Q: The target is a serine protease from the Rhizobium/Agrobacterium group, with this sequence: MTVKLTKSALAVERIDPPMLKFTDPQEPTIAARCIRPLCFAAPGDEYYGLDGFELTLQDGTVARRYQFGLQGTAVLFQYRGRHFAVFTRHQIATISGETVTAFKDRMDYLVVLMDDGTDSTSIPFNTYLFSPEANEDESDYVIGMVEYEMLPAYSREQFFPVERRLTGRAGDLALASGLPSHLQRMVMENGGMRIHPICKSGDLASRNIFGVLRYPEDAQPLDGMSGGAVFVTRLASDGHSFEIFLDGIIQRGGGGYVRYLGLETILNRIDGHLAERNSRFR

The starting design is an 87-residue minibinder: MKLKKLNDAAIENGGKLFLMFKLPNGKVLHAFEVSSDMSPEDQERLRRYFDEAMDELERLAADEENKEKVREFREAIREVMDLIFSL

A model of the two together, with the target as the first chain:
Amino acid sequence: MTVKLTKSALAVERIDPPMLKFTDPQEPTIAARCIRPLCFAAPGDEYYGLDGFELTLQDGTVARRYQFGLQGTAVLFQYRGRHFAVFTRHQIATISGETVTAFKDRMDYLVVLMDDGTDSTSIPFNTYLFSPEANEDESDYVIGMVEYEMLPAYSREQFFPVERRLTGRAGDLALASGLPSHLQRMVMENGGMRIHPICKSGDLASRNIFGVLRYPEDAQPLDGMSGGAVFVTRLASDGHSFEIFLDGIIQRGGGGYVRYLGLETILNRIDGHLAERNSRFR
Amino acid sequence: MKLKKLNDAAIENGGKLFLMFKLPNGKVLHAFEVSSDMSPEDQERLRRYFDEAMDELERLAADEENKEKVREFREAIREVMDLIFSL
């Protein structure tokens, strides 16, 4: 799909497949649809105890009450025919200061909230991938694998398609997007959930294993942008349209800068996992 | 229902309470936040939303026993809201 830029369009997005378009600079970009709330949702008695409130409904199903809390942002993407969420390790580790085992036990309650404006669903993860690296900054990510069968039909288009290995470069135009928890007021309307994304656009100052986006500093604090995404835009090979790709996962931001982990580190971890599984079944 | 546990949890969590109602398939029926930093306008909007959510759960409840569970829960949370909004 081809998107023509105007002087009023500060954020540029070209989405594959071409059924999406950017038509209103006041709306969140289409790429931001892959930015979802990460939540901790525990059954009642396990943490804040109402006697395990369970309500049997007329159709025989059981509704349950959960205590939940926003844990920032997760980025949803599709890669090699599989569905993933990625977020930073420090989003969930700072609550406990715990060992890896205790950290994993608590992760059983992590979900991503999905909605289409009229229906909302929480999606759990069936498997987590962690970094093998010792460096704290290079290992500050967690990959959650999502079962396709758990996905409501509307959510499939909310996974950003990573079809090619593209990497940002210094000087590239980029967009950072996230859902800082302190700026969200989680209230459902018409079955959907209202969210308030924060978007910043600017140029990449550097791009190694990490990227640094410079944006015009303003009064908007960026505390809590962790787990958000950085997208890069480029003129397509046809010379007339723009491509947008997911370049990485935000680790911190503020003061006119956003630092993120390049997506290739995450994709390499996935590739290693898939290659390991394939060799076991030969 | 244990009102004291909810009050203690809200105090320990800085005057905040987060609730979500889900079905086994993951569908979220209702989710909301009760926070001491809410404006009076937002507090009133939340109270209306909560009452509407409880009305719906009561209508969907399978029998009188389950409808009574909804009524008890509604009153418990109203008391917690009163506490949190007074902070």
């Amino acid at each position: 799909m081809t998107v023509k830029l105007t002087k009023s369009a500060l954020a540029v997005e070209r989405i594959d497949p071409p059924m999406l378009k950017f038509t209103d600079p006041q709306e969140p970009t289409i790429a931001a649809r892959c930015i979802r709330p990460l939540c901790f949702a525990a059954p009642g008695d396990e943490y804040y105890g109402l006697d395990g409130f369970e309500l049997t409904l007329q159709d025989g199903t059981v509704a349950r009450r959960y205590q939940f809390g926003l844990q920032g942002t997760a980025v949803l993407f599709q890669y090699r025919g599989r569905h993933f969420a990625v977020f930073t390790r420090h989003q969930i580790a700072t609550i406990s200061g715990e060992t890896v085992t205790a950290f994993k036990d608590r992760m059983d309650y992590l979900v991503v909230l999905m909605d289409d404006g009229t229906d909302s669903t929480s999606i759990p993860f069936n498997t987590y991938l962690f970094s093998p690296e010792a460096n704290e900054d290079e290992s500050d990510y967690v990959i959650g694998m999502v079962e396709y069968e758990m996905l409501p039909a509307y959510s499939r288009e909310q996974f950003f398609p990573v079809e090619r290995r593209l990497t940002g470069r210094a000087g590239d135009l980029a967009l950072a997007s996230g859902l800082p928890s302190h700026l969200q007021r989680m209230v459902m309307e018409n079955g959907g959930m209202r969210i308030h994304p924060i978007c910043k656009s600017g140029d990449l100052a550097s791009r190694n294993i990490f990227g640094v986006l410079r944006y015009p500093e303003d009064a908007q604090p960026l505390d809590g942008m962790s787990g958000g995404a950085v997208f890069v835009t480029r003129l397509a090979s046809d010379g007339h349209s723009f491509e947008i790709f997911l370049d990485g996962i935000i680790q911190r931001g503020g003061g006119g800068y956003v630092r993120y982990l390049g997506l290739e580190t995450i994709l390499n971890r996935i590739d290693g996992h898939l290659a390991e599984r394939n060799s076991r079944f030969r | 229902m244990k009102l004291k546990k909810l009050n203690d949890a809200a105090i320990e969590n800085g005057g905040k309470l987060f609730l979500m109602f889900k079905l086994p398939n993951g569908k979220v029926l209702h989710a909301f936040e009760v926070s001491s930093d809410m404006s009076p306008e937002d507090q009133e909007r939340l109270r209306r939303y909560f009452d509407e959510a409880m009305d719906e759960l009561e209508r969907l409840a399978a029998d009188e026993e389950n409808k009574e569970k909804v009524r008890e829960f509604r009153e418990a949370i109203r008391e917690v809201m009163d506490l949190i909004f007074s902070l």

Where does it sit?

A: Its first strand pairs with target Arg64 through Phe68. A neighbouring loop meets target Asp119 through Ser122, and its helices cover target Phe53 and Leu55. All structures here are predictions, and every binding outcome is computed from their interfaces rather than measured.

Q: What do the binder replacements p.Leu17Lys and p.Asp37Asn do?

A: Leu17 has no stable partner, while Asp37 forms a salt bridge with target Arg185. Predicted affinity decreases. Lys17 reaches target Tyr47 and Gln67, but neutral Asn37 gives up the bridge, which may cost more. The starting design remains the incumbent, the best so far and the basis for the next candidate.

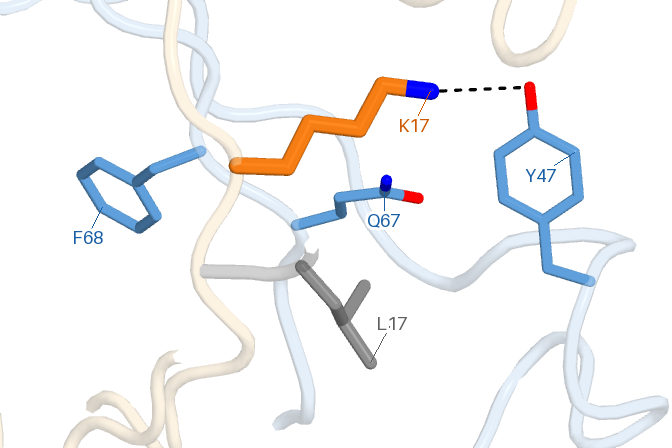
Binder p.Leu17Lys near target Tyr47, Gln67 and Phe68, with the old binder overlaid on the new pose, the old side chain gray, the new orange and target residues blue. Throughout, dashed lines are the polar contacts of just the one model drawn; only those that persist from model to model count as bonds in the text.

Q: What about p.Lys27Gln with p.Phe32Tyr?

A: Lys27 pairs with the charge of target Asp119, and Phe32 grazes target Phe68 and Met186. This candidate comes out far behind in the prediction. Gln27 only brushes the target, and Tyr32 has no lasting contact. The lost salt bridge is a plausible cause, though neither replacement is tested alone.

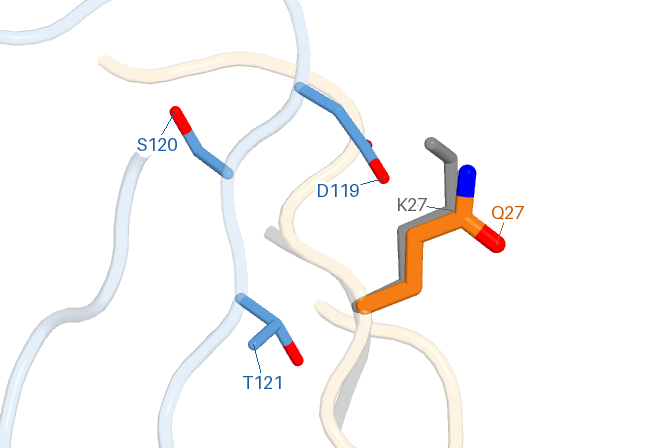
Binder p.Lys27Gln beside target Asp119, Ser120 and Thr121.

Q: And p.Met20Phe with p.Phe73Leu?

A: Met20 rests against target Phe68 and Leu113, and Phe73 against target Leu50, Phe53 and Arg65. The pair decreases predicted affinity. Phe20 adds packing with target Ala41 and Tyr66, but Leu73 keeps only Phe53, and binder Phe18 loses its backbone bond to target Phe68. Leucine may cover too little surface, or the new ring may disturb strand pairing.

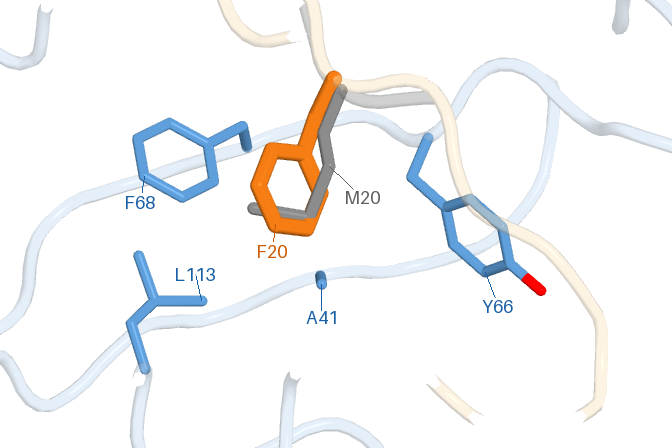
Binder p.Met20Phe among target Ala41, Tyr66, Phe68 and Leu113.

Q: How do p.Phe18Tyr and p.Ala31Arg fare?

A: Both original residues touch target Phe68, and Ala31 also meets target Met188. In the prediction, the candidate falls behind. Arg31 reaches target Met186, Gly191 and Met193, while Tyr18 lacks the former backbone bond to Phe68. Binder Met20 and Val28 also lose some packing, so a long, charged side chain may unsettle this nonpolar patch.

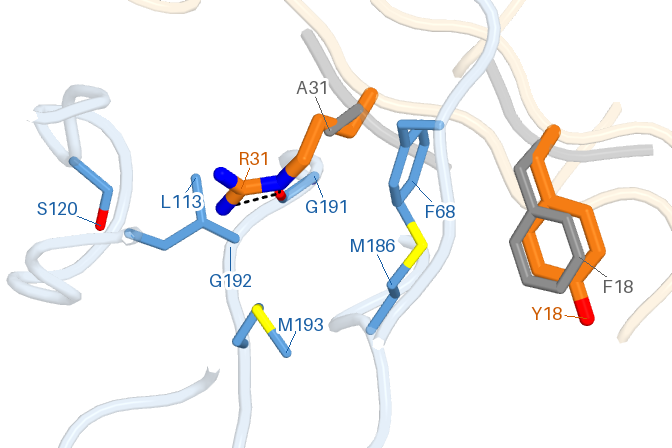
Binder p.Ala31Arg and p.Phe18Tyr with target Phe68, Met186, Gly191 and Met193.

Q: What follows from p.Met38Asn and p.Asn66Glu?

A: Met38 has no regular contact; Asn66 lies against target Leu55 and Thr56, hydrogen bonding to the latter's backbone. Predicted affinity increases, making this the incumbent. Glu66 keeps the Thr56 contacts, binder Ala61 takes up packing against Leu55, and Asn38 skims target Arg185. These small shifts do not clearly explain the gain.

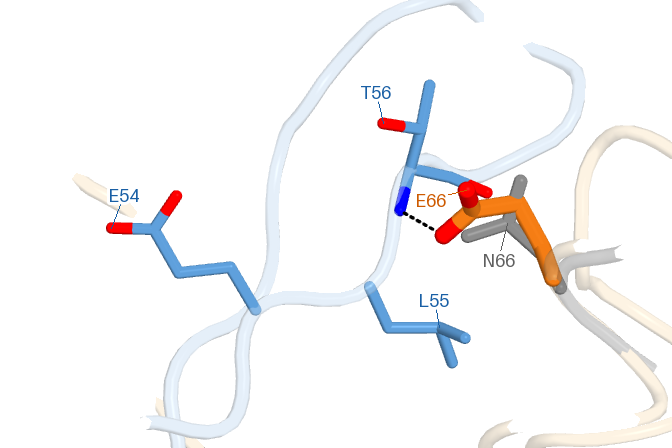
Binder p.Asn66Glu beside target Glu54, Leu55 and Thr56.

Q: Suppose p.Lys22Met comes with the reversal p.Glu66Asn?

A: Lys22 touches target Tyr66 and hydrogen bonds to target Ser122, while Glu66 holds target Thr56. That combination comes out behind in the prediction. Asn66 regains target Leu55 as binder Ala61 loses it. Met22 keeps the packing and strand pairing but lacks lysine's hydrogen-bonding amine, so losing the Ser122 bond may contribute.

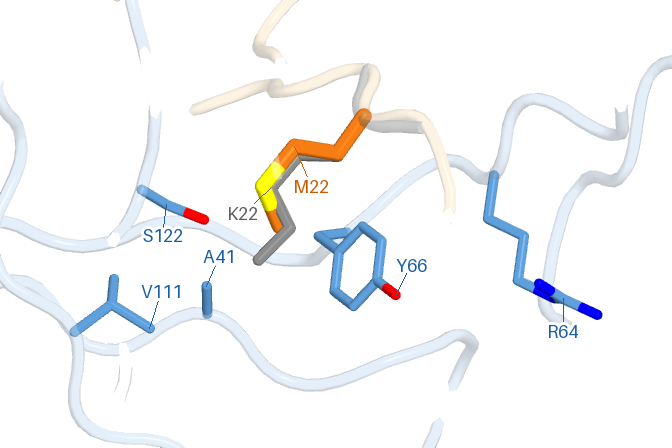
Binder p.Lys22Met near target Arg64, Tyr66 and Ser122.

Q: What happens with p.Ala31Ser and p.Phe73Lys?

A: In the incumbent, Ala31 meets target Met188, and Phe73 covers target Phe53 and Arg65. There is a decrease in predicted affinity. Ser31 makes only glancing contacts; Lys73 keeps Phe53 and bonds to the backbone of target Asp51, but leaves Arg65. Polar side chains probably suit these packing surfaces less well.

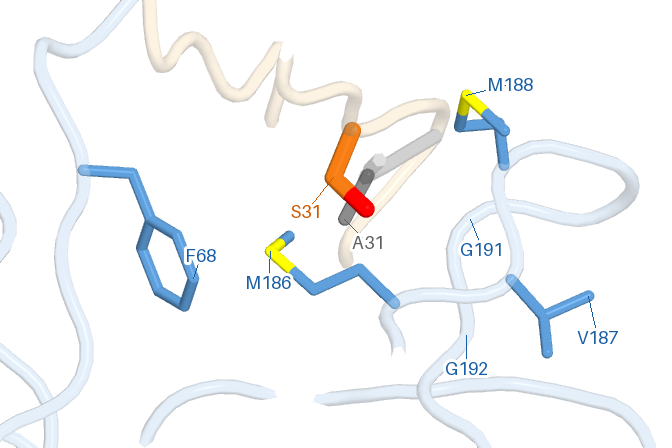
Binder p.Ala31Ser near target Met186, Met188, Gly191 and Gly192.

Q: And p.Val28His together with p.Ala31Trp?

A: Val28 nestles among target Ser120, Thr121, Met188 and Met193, with Ala31 also against Met188. Predicted affinity decreases sharply. His28 trades the methionines for hydrogen bonds to target Ser120 and Ser122, and Trp31 spreads over target Met186 and Gly191 through Met193. Binder Lys22 and Gly26 each lose a bond to Ser122, suggesting that the added bulk displaces useful contacts.

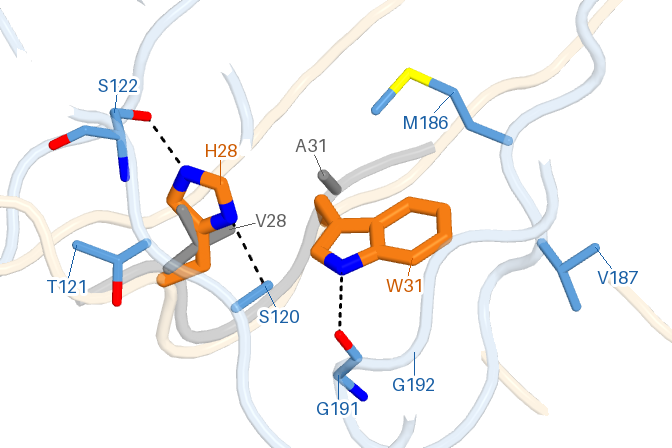
Binder p.Val28His and p.Ala31Trp with target Ser120, Ser122, Met186 and Gly191.

Q: Where do p.Val28Ile and p.Ala76Glu lead?

A: Val28 has those same neighbours, and Ala76 has no consistent partner. The candidate comes out ahead in the prediction and becomes the incumbent. Ile28 keeps target Met188 and packs against Ser122 instead of Met193, while Glu76 just grazes target Leu50. A slightly larger branched hydrophobe may fit better, although either replacement could be responsible.

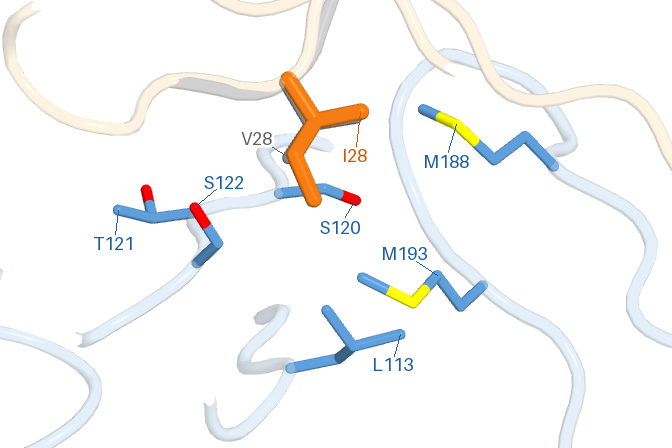
Binder p.Val28Ile among target Ser120, Thr121, Ser122, Met188 and Met193.

Q: What of p.Phe32Asn with p.Glu33Gly?

A: Phe32 lightly touches target Phe68, and Glu33 now bonds to the backbone of target Met186. The prediction puts this candidate far behind. Neither new residue holds a contact, the binder shifts, and its Ile28 loses target Met188. Asparagine and glycine are poor strand formers, so the binder's second strand may be destabilized.

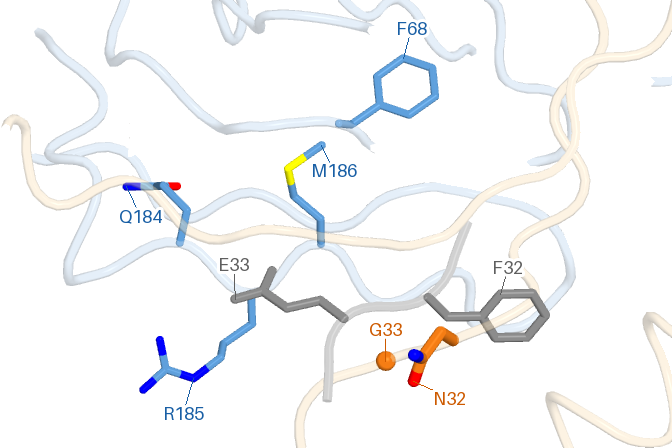
Binder p.Glu33Gly and p.Phe32Asn near target Phe68, Arg185 and Met186.

Q: How about p.Ala9Gln and p.Leu23Phe?

A: Ala9 sits against target Tyr48, and Leu23 against target Ala63. Together the replacements decrease predicted affinity. Both contacts survive, with Gln9 adding target Gln67 and Phe23 adding target Leu57, so the contacts leave this outcome unexplained.

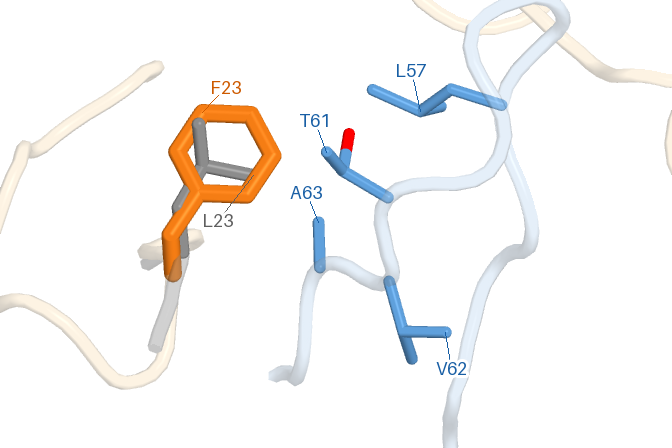
Binder p.Leu23Phe beside target Leu57 and Ala63.

Q: What do p.Phe18Trp and p.Gly26His bring?

A: Phe18 leans on target Phe68, while the backbone of Gly26 bonds to target Ser122. This pair ends up behind in the prediction. Trp18 gains a backbone bond to Phe68 and reaches target Leu70 and Met186. His26 touches target Pro124 but keeps only part of the Ser122 bonding, perhaps because the loop needs glycine's flexibility.

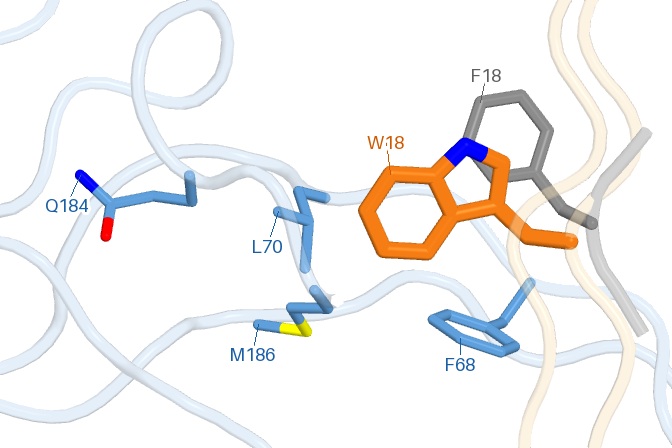
Binder p.Phe18Trp with target Phe68, Leu70 and Met186.

Q: And p.Met20Gln plus p.Leu23Trp?

A: Met20 pairs its backbone with target Tyr66 and packs against target Phe68; Leu23 meets target Ala63. Predicted affinity decreases greatly. The binder cannot be placed reliably, so its new contacts are unknown. A polar amide in a hydrophobic spot, or an oversized ring at position 23, could be the cause.

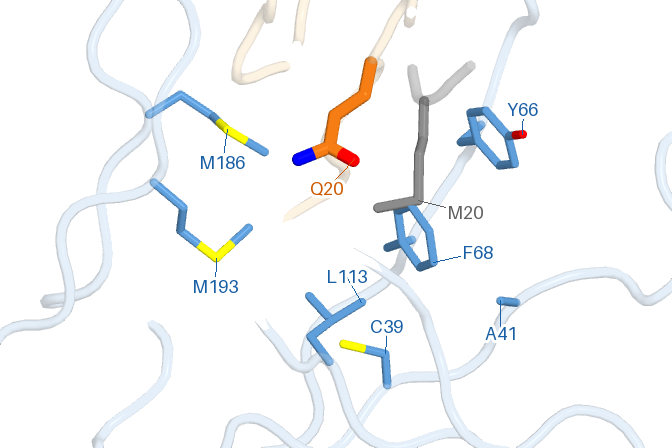
Binder p.Met20Gln with target Ala41, Tyr66, Phe68 and Leu113.

Q: How does p.Ala9Ile do with p.Phe18Tyr?

A: Ala9 contacts target Tyr48, and Phe18 target Phe68. Predicted affinity increases, and both replacements enter the incumbent. Ile9 spans target Tyr48 and Leu50, the Tyr18 backbone bonds to target Gln67 and Phe68, and binder Lys4 pairs with target Gly49. Added packing and backbone bonding may both help. Tyr18 also appeared in a losing candidate with Arg31, so its own effect is uncertain.

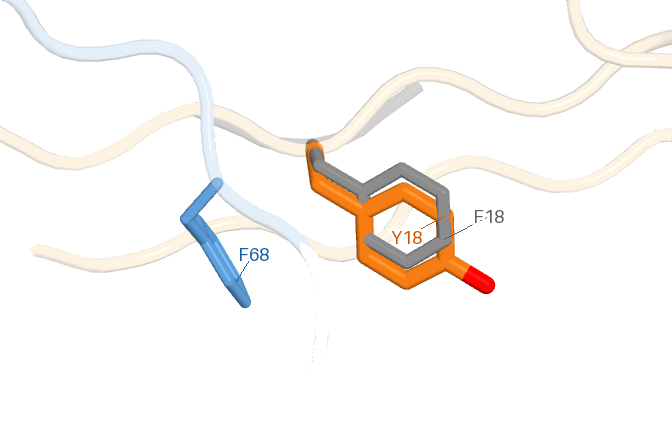
Binder p.Phe18Tyr beside target Phe68.

Q: What about p.Phe21Gln and p.Tyr49Phe?

A: Phe21 lies against target Phe53 and Arg65, while Tyr49 only brushes target Met188. The candidate comes out behind in the prediction. Gln21 keeps Phe53 but exchanges Arg65 for target Ala63 and Arg64, and Phe49 meets target Val187 and Glu189. An amide probably cannot replace the ring's broad packing face.

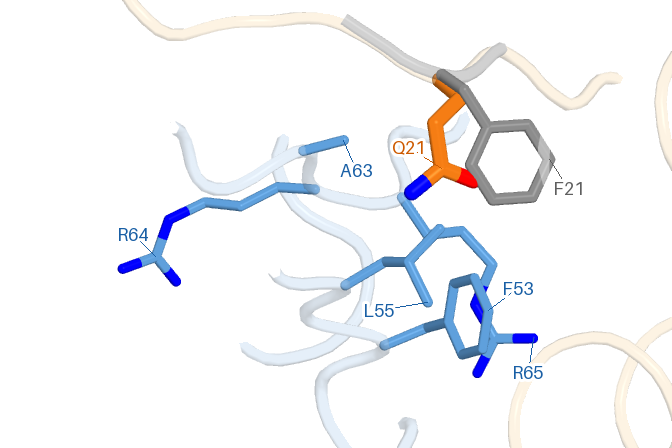
Binder p.Phe21Gln among target Phe53, Ala63, Arg64 and Arg65.

Q: Which design is best overall?

A: The incumbent carrying p.Ala9Ile, p.Phe18Tyr, p.Val28Ile, p.Met38Asn, p.Asn66Glu and p.Ala76Glu. It comes out far ahead of the start in the prediction, with a confidently modelled interface. Its sequence is: MKLKKLNDIAIENGGKLYLMFKLPNGKILHAFEVSSDNSPEDQERLRRYFDEAMDELERLAADEEEKEKVREFREEIREVMDLIFSL

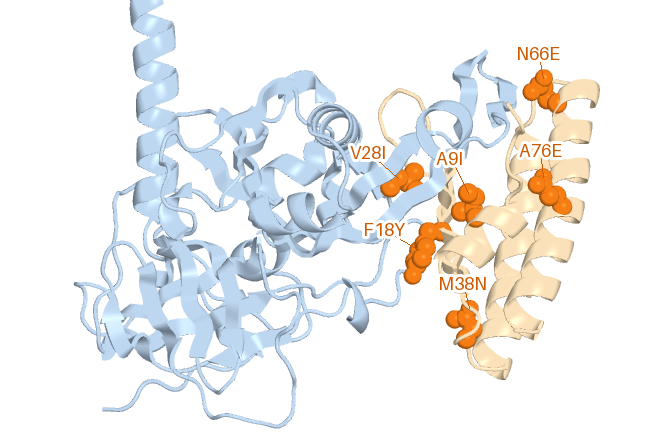
The final complex, with the target pale blue, the binder pale orange and side chains that differ from the start as orange spheres.

Q: What does this target want from a binder?

A: The predictions favor a strand, binder positions 18 to 22, paired with target Arg64 through Phe68. It carries tyrosine or phenylalanine at 18, methionine at 20, an aromatic ring at 21 and lysine at 22. In the following loop, they favor Leu23, flexible Gly26, a positive charge at 27 facing target Asp119, and a branched hydrophobe at 28. The binder's second strand does best with small Ala31, followed by Phe32 and Glu33. From the helices, Ile9 covers target Tyr48 and Leu50, Glu66 bonds to target Thr56, and Phe73 covers target Phe53 and Arg65.

Because the replacements come in pairs, each preference is an inference. The predictions argue against polar residues at binder positions 20, 21 and 73, bulky ones at 23, 26 and 31, and poor strand formers at 32 and 33. Extra contacts alone are a poor guide, especially when they displace established packing or the bonds to target Ser122.